# Side-chain preferences of a minibinder against a FlhE family protein

A strand-borne arginine, set among glutamines and aliphatic residues, was the most distinctive feature of the site on the target, a FlhE family flagellar protein from Hafniaceae.

Target sequence: MGIPAGATIQDVVWRYQLLNPAPAGLAVQLCSPQRCFWLDSANGQSSALQGESAASPLTMTLQIPGKGVIYPPVRVVSQQVIVNYR

Starting 74-residue minibinder: MNGQVIINAYPYFDELLREAAGDPARRRRILAELRRVMRREAREMARLAARYPAGKLEIIYQDADPLEPIDLSN

Predicted complex (target, then binder):
Amino acid sequence: MGIPAGATIQDVVWRYQLLNPAPAGLAVQLCSPQRCFWLDSANGQSSALQGESAASPLTMTLQIPGKGVIYPPVRVVSQQVIVNYR
Amino acid sequence: MNGQVIINAYPYFDELLREAAGDPARRRRILAELRRVMRREAREMARLAARYPAGKLEIIYQDADPLEPIDLSN
Repeated sequence: MGIPAGATIQDVVWRYQLLNPAPAGLAVQLCSPQRCFWLDSANGQSSALQGESAASPLTMTLQIPGKGVIYPPVRVVSQQVIVNYR
Repeated sequence: MNGQVIINAYPYFDELLREAAGDPARRRRILAELRRVMRREAREMARLAARYPAGKLEIIYQDADPLEPIDLSN
């Protein structure tokens, strides 16, 4: 782990890969402990976490609005995040 | 000063390994496939990293093990 103390996020680049095609209405967030932003595609770039600690643990959350069973279930093969920091 | 860190997770394979607890042959097959996926994802991540300039590049795999030793314990 070589992140300098006090380093802050400049932007992030993300990628996630699902086992099956994305169901309609899939909503995905990327979050630091204090802040979340919505991902508008399976990969992209955003400065929405700018200023958060670069050492922050990040969480990706996938949601499908509505009630009932989703078939096939959403399975995430991989999640990758590049954190560019200063 | 700027830098870059890469964070990886493979939730589908984590679940498969959990389901294959106690089945060493099945776990070996799952790990072999995971290694292939990890190599592919590393190539894709390198392409993404090249699209976004980083001054001093520092790649840190927070959840990644080396390609061969993957923790099978849970």

All structures and outcomes were computed, and none was checked by experiment. Below, target residues are marked as such, and all others belong to the binder.

The arginine, target Arg15, formed a salt bridge with Glu41 in the binder's second helix. The binder's first strand paired through its backbone with target Gln79, Val81, Val83 and Tyr85, while Pro11 and Tyr12 in the first helix met the region around target Val76. Each design was made from, and compared with, the best sequence so far, called the parent sequence.

(1) Val5Thr, Tyr12Asp and Ala54Phe greatly reduced predicted binding, and no reliable complex emerged. Val5 had packed against target Ile3 and Val83, and Tyr12 against target Leu19, Arg75 and Val77. Polar replacements plausibly suited these largely nonpolar patches poorly, although no single swap could be blamed.

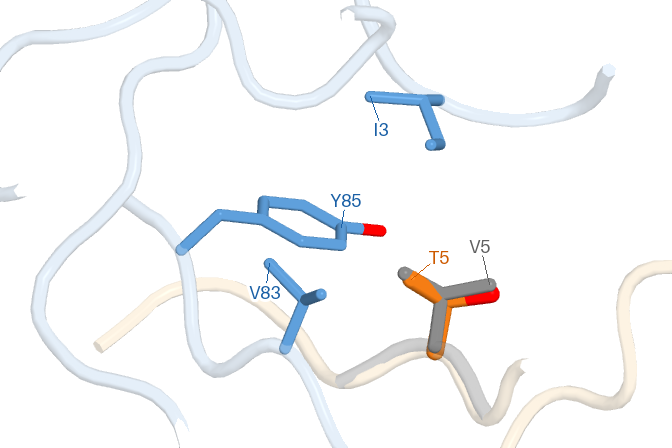
Val5Thr is shown with the old side chain in gray, the new in orange, and target Ile3, Val83 and Tyr85 in blue. In every panel, a dashed line is a polar contact in that particular model; only those that persist from model to model count as bonds in the text.

(2) Asp14Ser, Ala25Glu and Asp71Phe improved predicted binding and were carried forward. None of these positions had held a steady target contact, and the new loop residue Phe71 only grazed target Thr59. The binder shifted and Tyr52 settled against target Asn84, but the contacts did not clearly explain the gain.

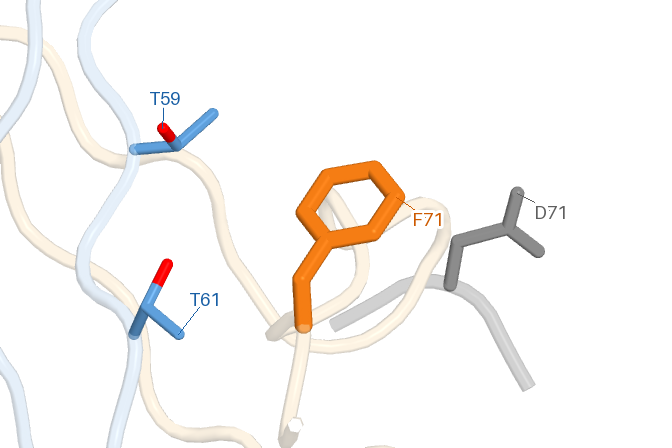
Asp71Phe is shown near target Thr59 and Thr61, with the old binder overlaid on the new pose.

(3) Pro11Trp, Glu44Leu and Ala49Glu were predicted to be strongly deleterious, leaving the binder without a dependable placement. Pro11 had rested on target Val76 and Glu44 on target Arg15, while Ala49 lay near target Ile82. An indole may have been too bulky for the proline's position.

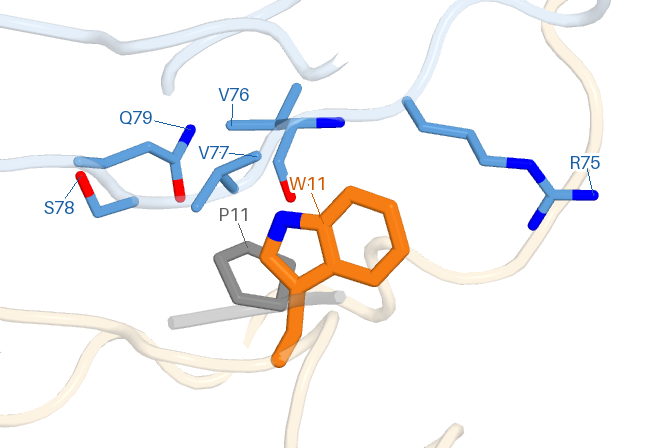
Pro11Trp is shown beside target Arg75 through Gln79.

(4) Met1Asp, Asn8Gln and Leu67Ile were expected to help, and entered the parent sequence. In the first strand, Asn8 had hydrogen-bonded to target Gln80, whereas the longer Gln8 packed against it. Glu41 regained packing on that glutamine, and Tyr52 gained a hydrogen bond to the backbone of target Tyr85. Asp1 and Ile67 made little or no contact.

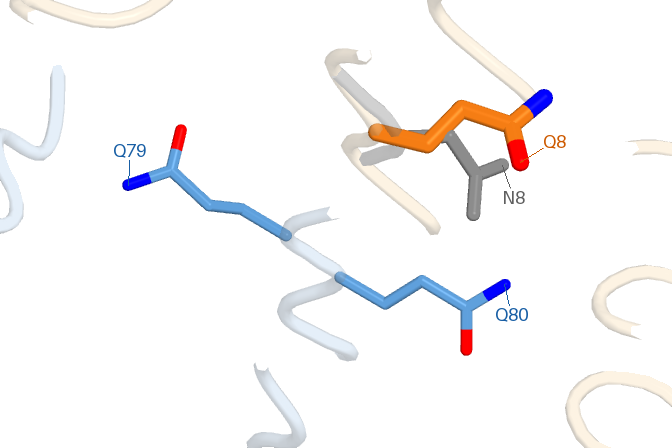
Asn8Gln is shown with target Gln79 and Gln80.

(5) With Ala49Glu, Ile70Val and Leu72Phe, predicted binding fell sharply. Neither loop swap engaged the target, and position 49 still only brushed target Ile82. However, the binder moved, and Tyr52 lost its hold on target Asn84 and Tyr85. A carboxylate near the isoleucine was a possible, unproven cause.

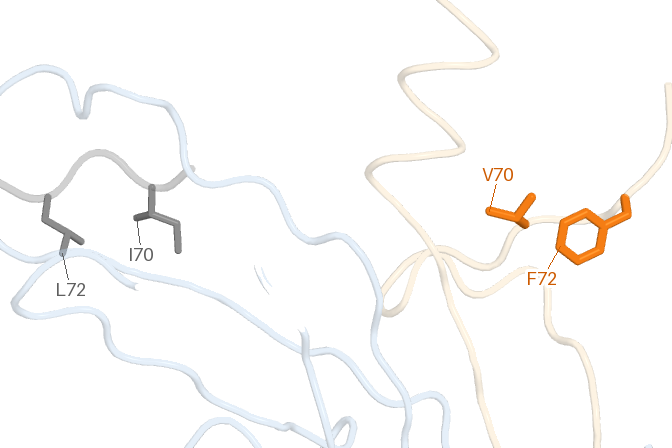
Leu72Phe and Ile70Val are shown with the old binder overlaid on the new pose and no target residue close enough to draw.

(6) Ile7Val, Val37Met and Lys56Ser reduced predicted binding. Val7 preserved the backbone pairing with target Val81, and Met37 reached target Val77 from the second helix. In the second strand, the short Ser56 lost the lysine's packing and hydrogen bond with target Gly2, which may have outweighed that addition.

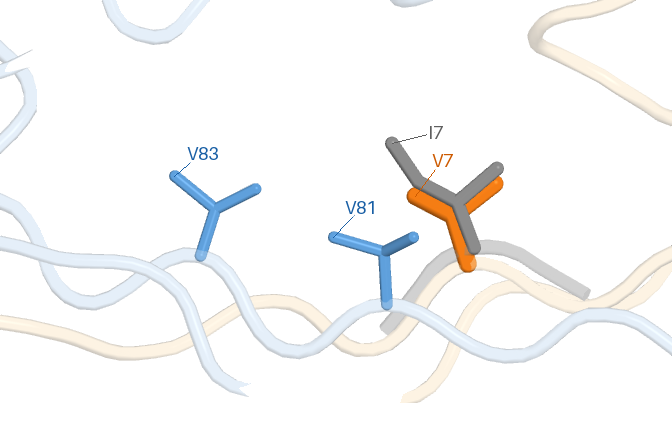
Ile7Val is shown with target Val81 and Val83.

(7) Asn2Trp, Gln4Tyr and Ala9Asp were expected to hurt considerably. Trp2 gained packing on target Gln10, Asn84 and Arg86, and Asp9 on target Gln79. Yet Tyr4 lacked the glutamine's hydrogen bond to target Asn84, and the shifted binder also lost those made by Tyr52 and Lys56. Added bulk apparently did not compensate.

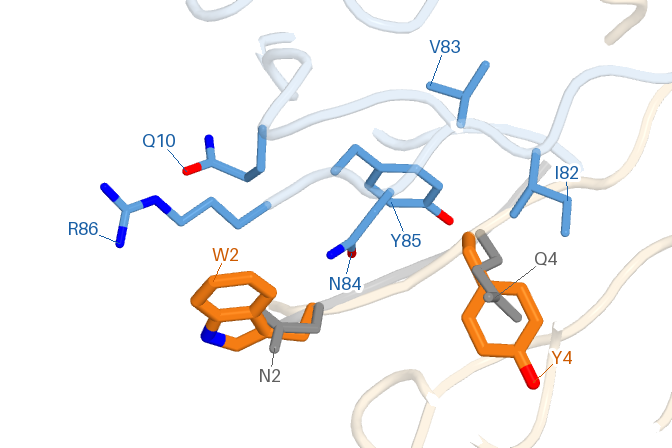
Gln4Tyr and Asn2Trp are shown with target Gln10 and Ile82 through Arg86.

(8) The design carrying Gly3Lys, Arg40Tyr and Phe71Ala had much poorer predicted binding. Lys3 lay against target Tyr85, and Ala71 paired with the backbone of target Leu62. Tyr40 removed a like charge near target Arg15 but gave up a hydrogen bond to target Gln17. The binder also moved, breaking the Tyr52 and Lys56 hydrogen bonds, which perhaps mattered more.

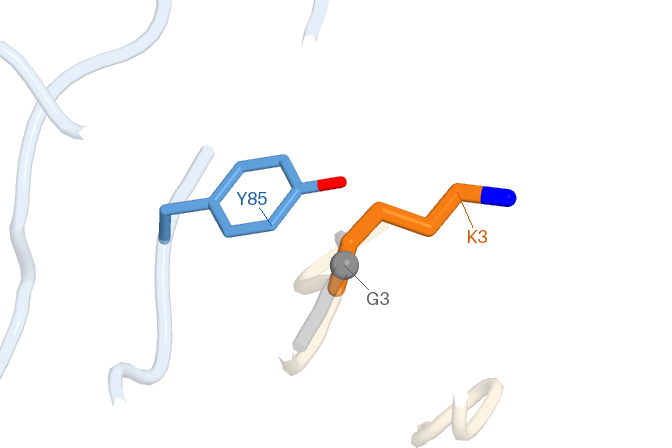
Gly3Lys is shown beside target Tyr85.

(9) Pro11Ser, Tyr52Leu and Phe71Asn were predicted to be highly deleterious. Ser11 kept little of the proline's contact with target Val76. Leu52, lacking both ring and hydroxyl, met target Ile82 instead of target Asn84 and Tyr85. New loop contacts from Asn71 to target Gly68 and Ile70 seemed insufficient to offset these losses.

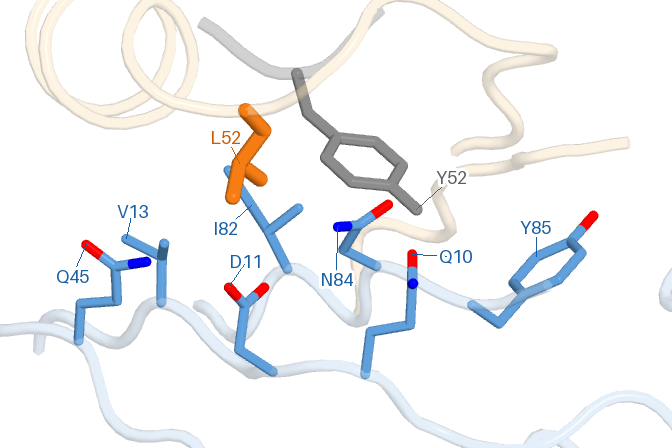
Tyr52Leu is shown among target residues including Val13, Ile82, Asn84 and Tyr85.

(10) After Gln4Leu, Ile7Met and Glu58Leu, predicted binding was greatly reduced. Met7 reached target Leu58, but the two new leucines could only pack where their predecessors had hydrogen-bonded, at target Asn84 and Gly2. Tyr52 also lost its hydrogen bond, so this end of the interface appeared to favor polar partners.

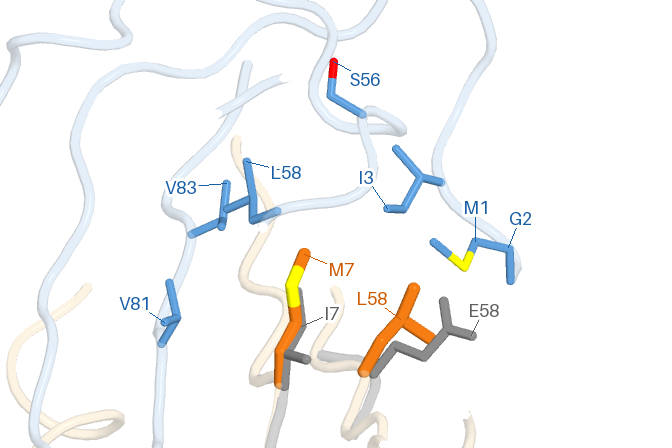
Ile7Met and Glu58Leu are shown with target residues including Gly2, Ile3, Leu58 and Val81.

(11) Pro11Asp, Tyr12Phe and Glu68His were expected to hurt substantially. Phe12 reproduced the tyrosine's contacts, and His68 merely skimmed target Leu58. Asp11 lost the packing on target Val76, making the exchange of a rigid, nonpolar ring for a charge the likeliest explanation.

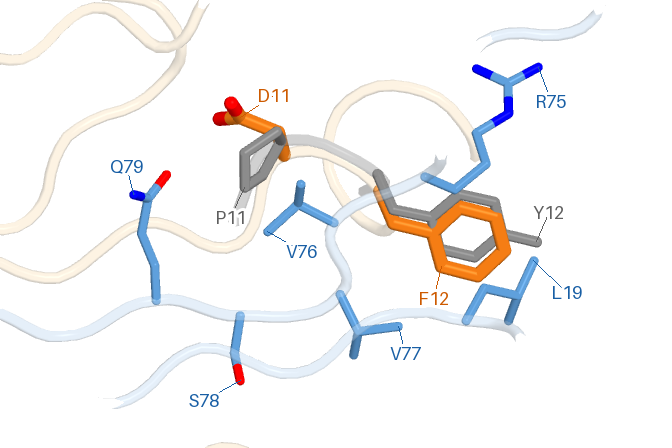
Tyr12Phe and Pro11Asp are shown with target Leu19 and Arg75 through Gln79.

(12) Lys56Ile, Ala64His and Leu72Ser lowered predicted binding. Ile56 had no amine to offer the backbone of target Gly2 and lost steady contact, while the loop residues His64 and Ser72 made only glancing ones. The Tyr52 hydrogen bond disappeared again, possibly adding to the cost.

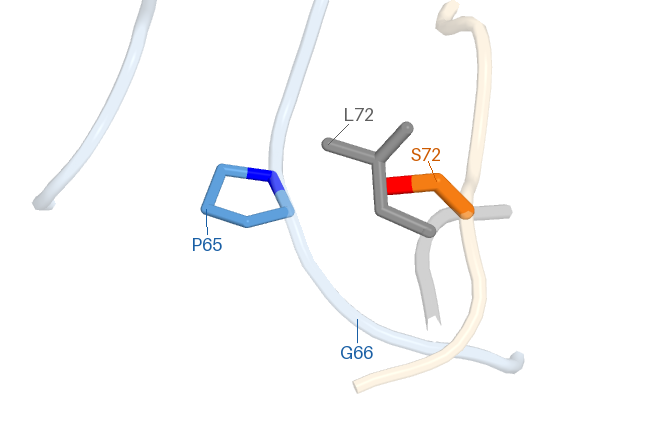
Leu72Ser is shown near target Pro65 and Gly66.

(13) Ile6Leu, Ile7Leu and Tyr12Ala brought a large drop in predicted binding. Leu7 reached target Leu58, but Leu6 withdrew from target Ile82 and the pose changed. Ala12 kept its backbone bond to target Val76 while losing the packing on target Leu19, Arg75 and Val77, suggesting that the ring itself contributed.

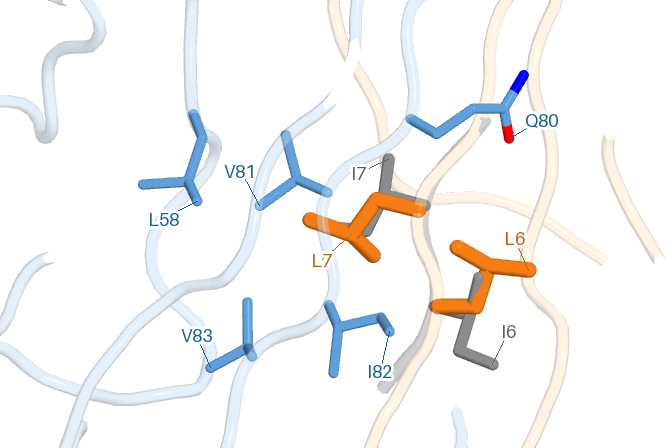
Ile7Leu and Ile6Leu are shown with target Leu58 and Gln80 through Val83.

(14) Tyr10Ser, Glu58Gln and Ile70Ser were predicted to be severely deleterious. Ser10 traded ring packing on target Ser78 for a hydrogen bond to the backbone of target Val77. Gln58 still bonded to target Gly2, and Ser70 made no steady contact. The missing ring, or a shift that broke the Tyr52 hydrogen bond, may have been responsible.

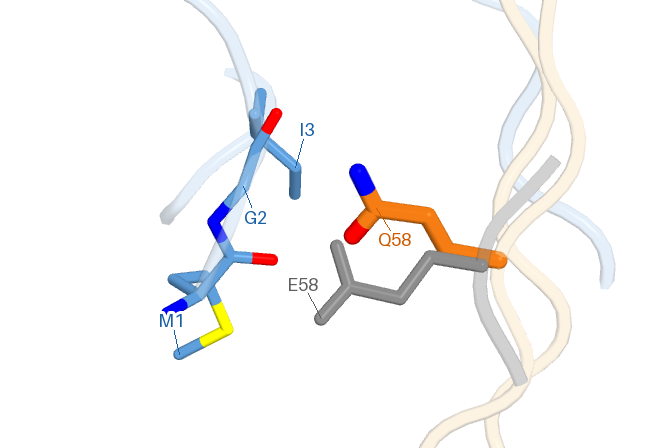
Glu58Gln is shown with target Met1, Gly2 and Ile3.

(15) With Gly3Glu, Ala9Tyr and Glu58Leu, predicted binding was much reduced. Glu3 and Tyr9 kept the strand pairing and added packing on target Tyr85 and Gln79, respectively. Hydrogen bonds from positions 52, 56 and 58 to the target backbone were lost, and the larger strand residues seemed a poor exchange.

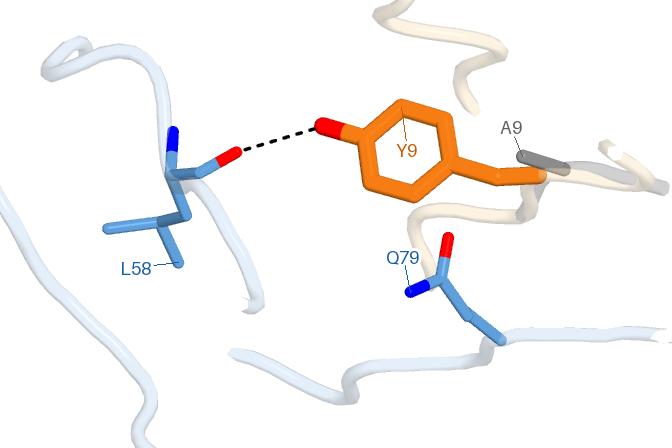
Ala9Tyr is shown with target Leu58 and Gln79.

(16) Ala9Phe, Tyr52Phe and Glu58Thr were expected to hurt. Phe52 still lay on target Asn84 but had no hydroxyl to bond with target Tyr85. Phe9 added no packing, and Thr58 lost contact with target Met1 and Gly2, so the hydroxyl's contribution was suggested but not isolated.

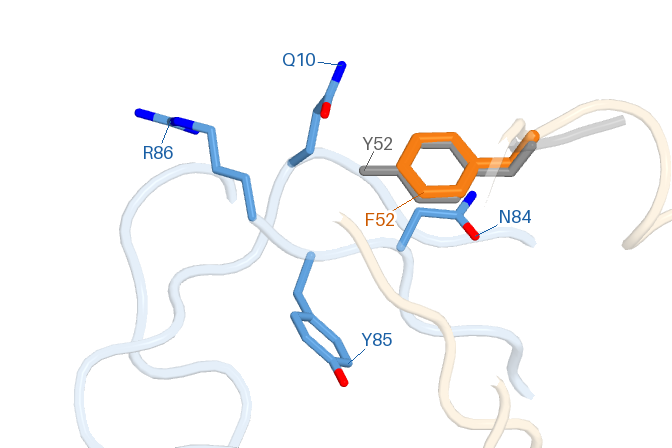
Tyr52Phe is shown with target Gln10, Asn84, Tyr85 and Arg86.

(17) Gln4Met, Pro11Tyr and Glu68Tyr sharply reduced predicted binding, and the binder could not be placed with confidence. Methionine removed the amide that had bonded to target Asn84. As in design 3, an aromatic residue replaced the proline beside target Val76, where it may not have fitted.

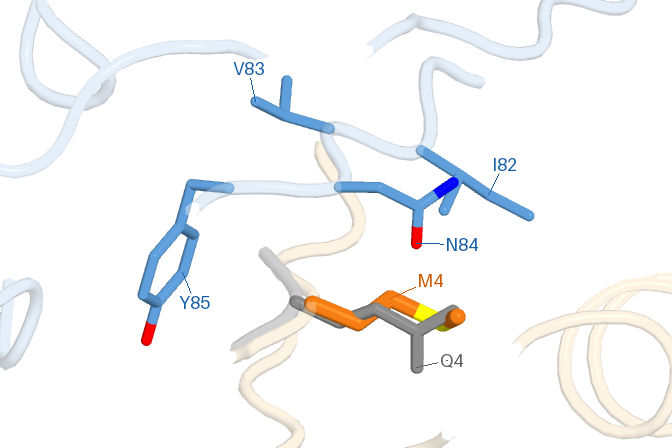
Gln4Met is shown with target Ile82 through Tyr85.

(18) Gln8His, Glu41Asn and Pro69Phe were predicted to be beneficial and joined the parent sequence. Asn41 replaced the salt bridge with hydrogen bonds to target Arg15 and Ser78, and both it and His8 maintained packing on target Gln80. Phe69 only brushed target Met60. A short amide linking two partners plausibly suited this polar patch, although the swaps were not tested separately.

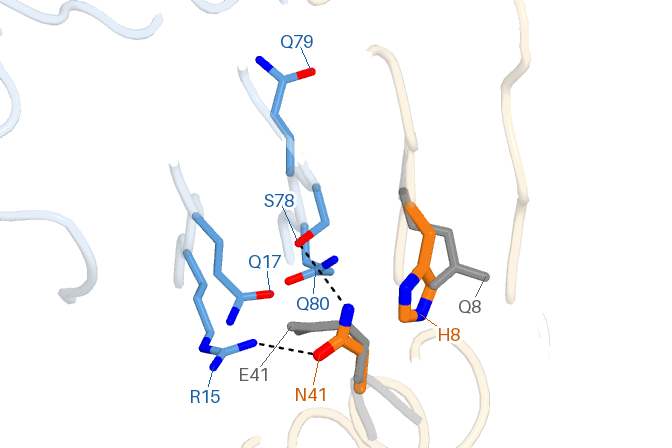
Glu41Asn and Gln8His are shown with target Arg15, Gln17 and Ser78 through Gln80.

(19) Pro11Phe, Glu68Leu and Asn74Lys were expected to hurt greatly, and yielded no trustworthy complex. Loop positions 68 and 74 had made little or no target contact, which again pointed toward the loss of the proline against target Val76.

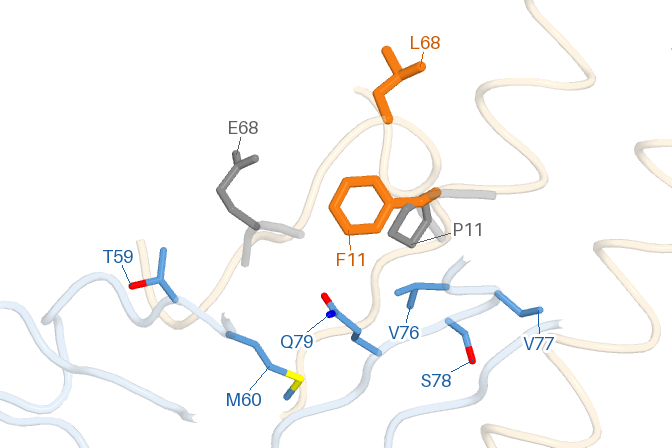
Pro11Phe and Glu68Leu are shown with target Thr59, Met60 and Val76 through Gln79.

Design 18 was the best overall, with a confidently modelled interface and far better predicted binding than the start. It carried Met1Asp, Asn8His (by way of glutamine), Asp14Ser, Ala25Glu, Glu41Asn, Leu67Ile, Pro69Phe and Asp71Phe.

Final sequence: DNGQVIIHAYPYFSELLREAAGDPERRRRILAELRRVMRRNAREMARLAARYPAGKLEIIYQDADPIEFIFLSN

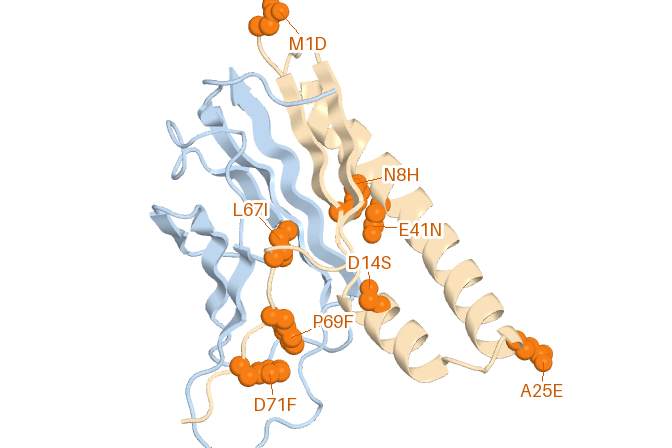
The final complex is shown with the target in pale blue, the binder in pale orange, and side chains that differ from the start as orange spheres.

Because swaps always came in groups, preferences at single positions remained inferences. The predictions favored a binder strand whose positions 3, 5, 7 and 9 paired with the backbone of target Tyr85, Val83, Val81 and Gln79. Along it, they favored small residues at 3 and 9, an amide at 4 for target Asn84, β-branched nonpolar residues at 5 to 7, and histidine or glutamine at 8 against target Gln80. Beyond the strand, they favored proline at 11 on target Val76, flanked by aromatic rings at 10 and 12. The best model was completed by Asn41 bridging target Arg15 and Ser78, Met45 covering target Gln80 and Ile82, and Tyr52 packing on target Asn84 while bonding to the backbone of target Tyr85.

The predictions disfavored every design that replaced Pro11, and aromatic residues there always coincided with the loss of a reliable pose. They also disfavored designs that enlarged Gly3 or Ala9, placed glutamate at 49, or stripped the hydrogen-bonding groups from Gln4, Tyr52, Lys56 or Glu58, even when new packing appeared in return.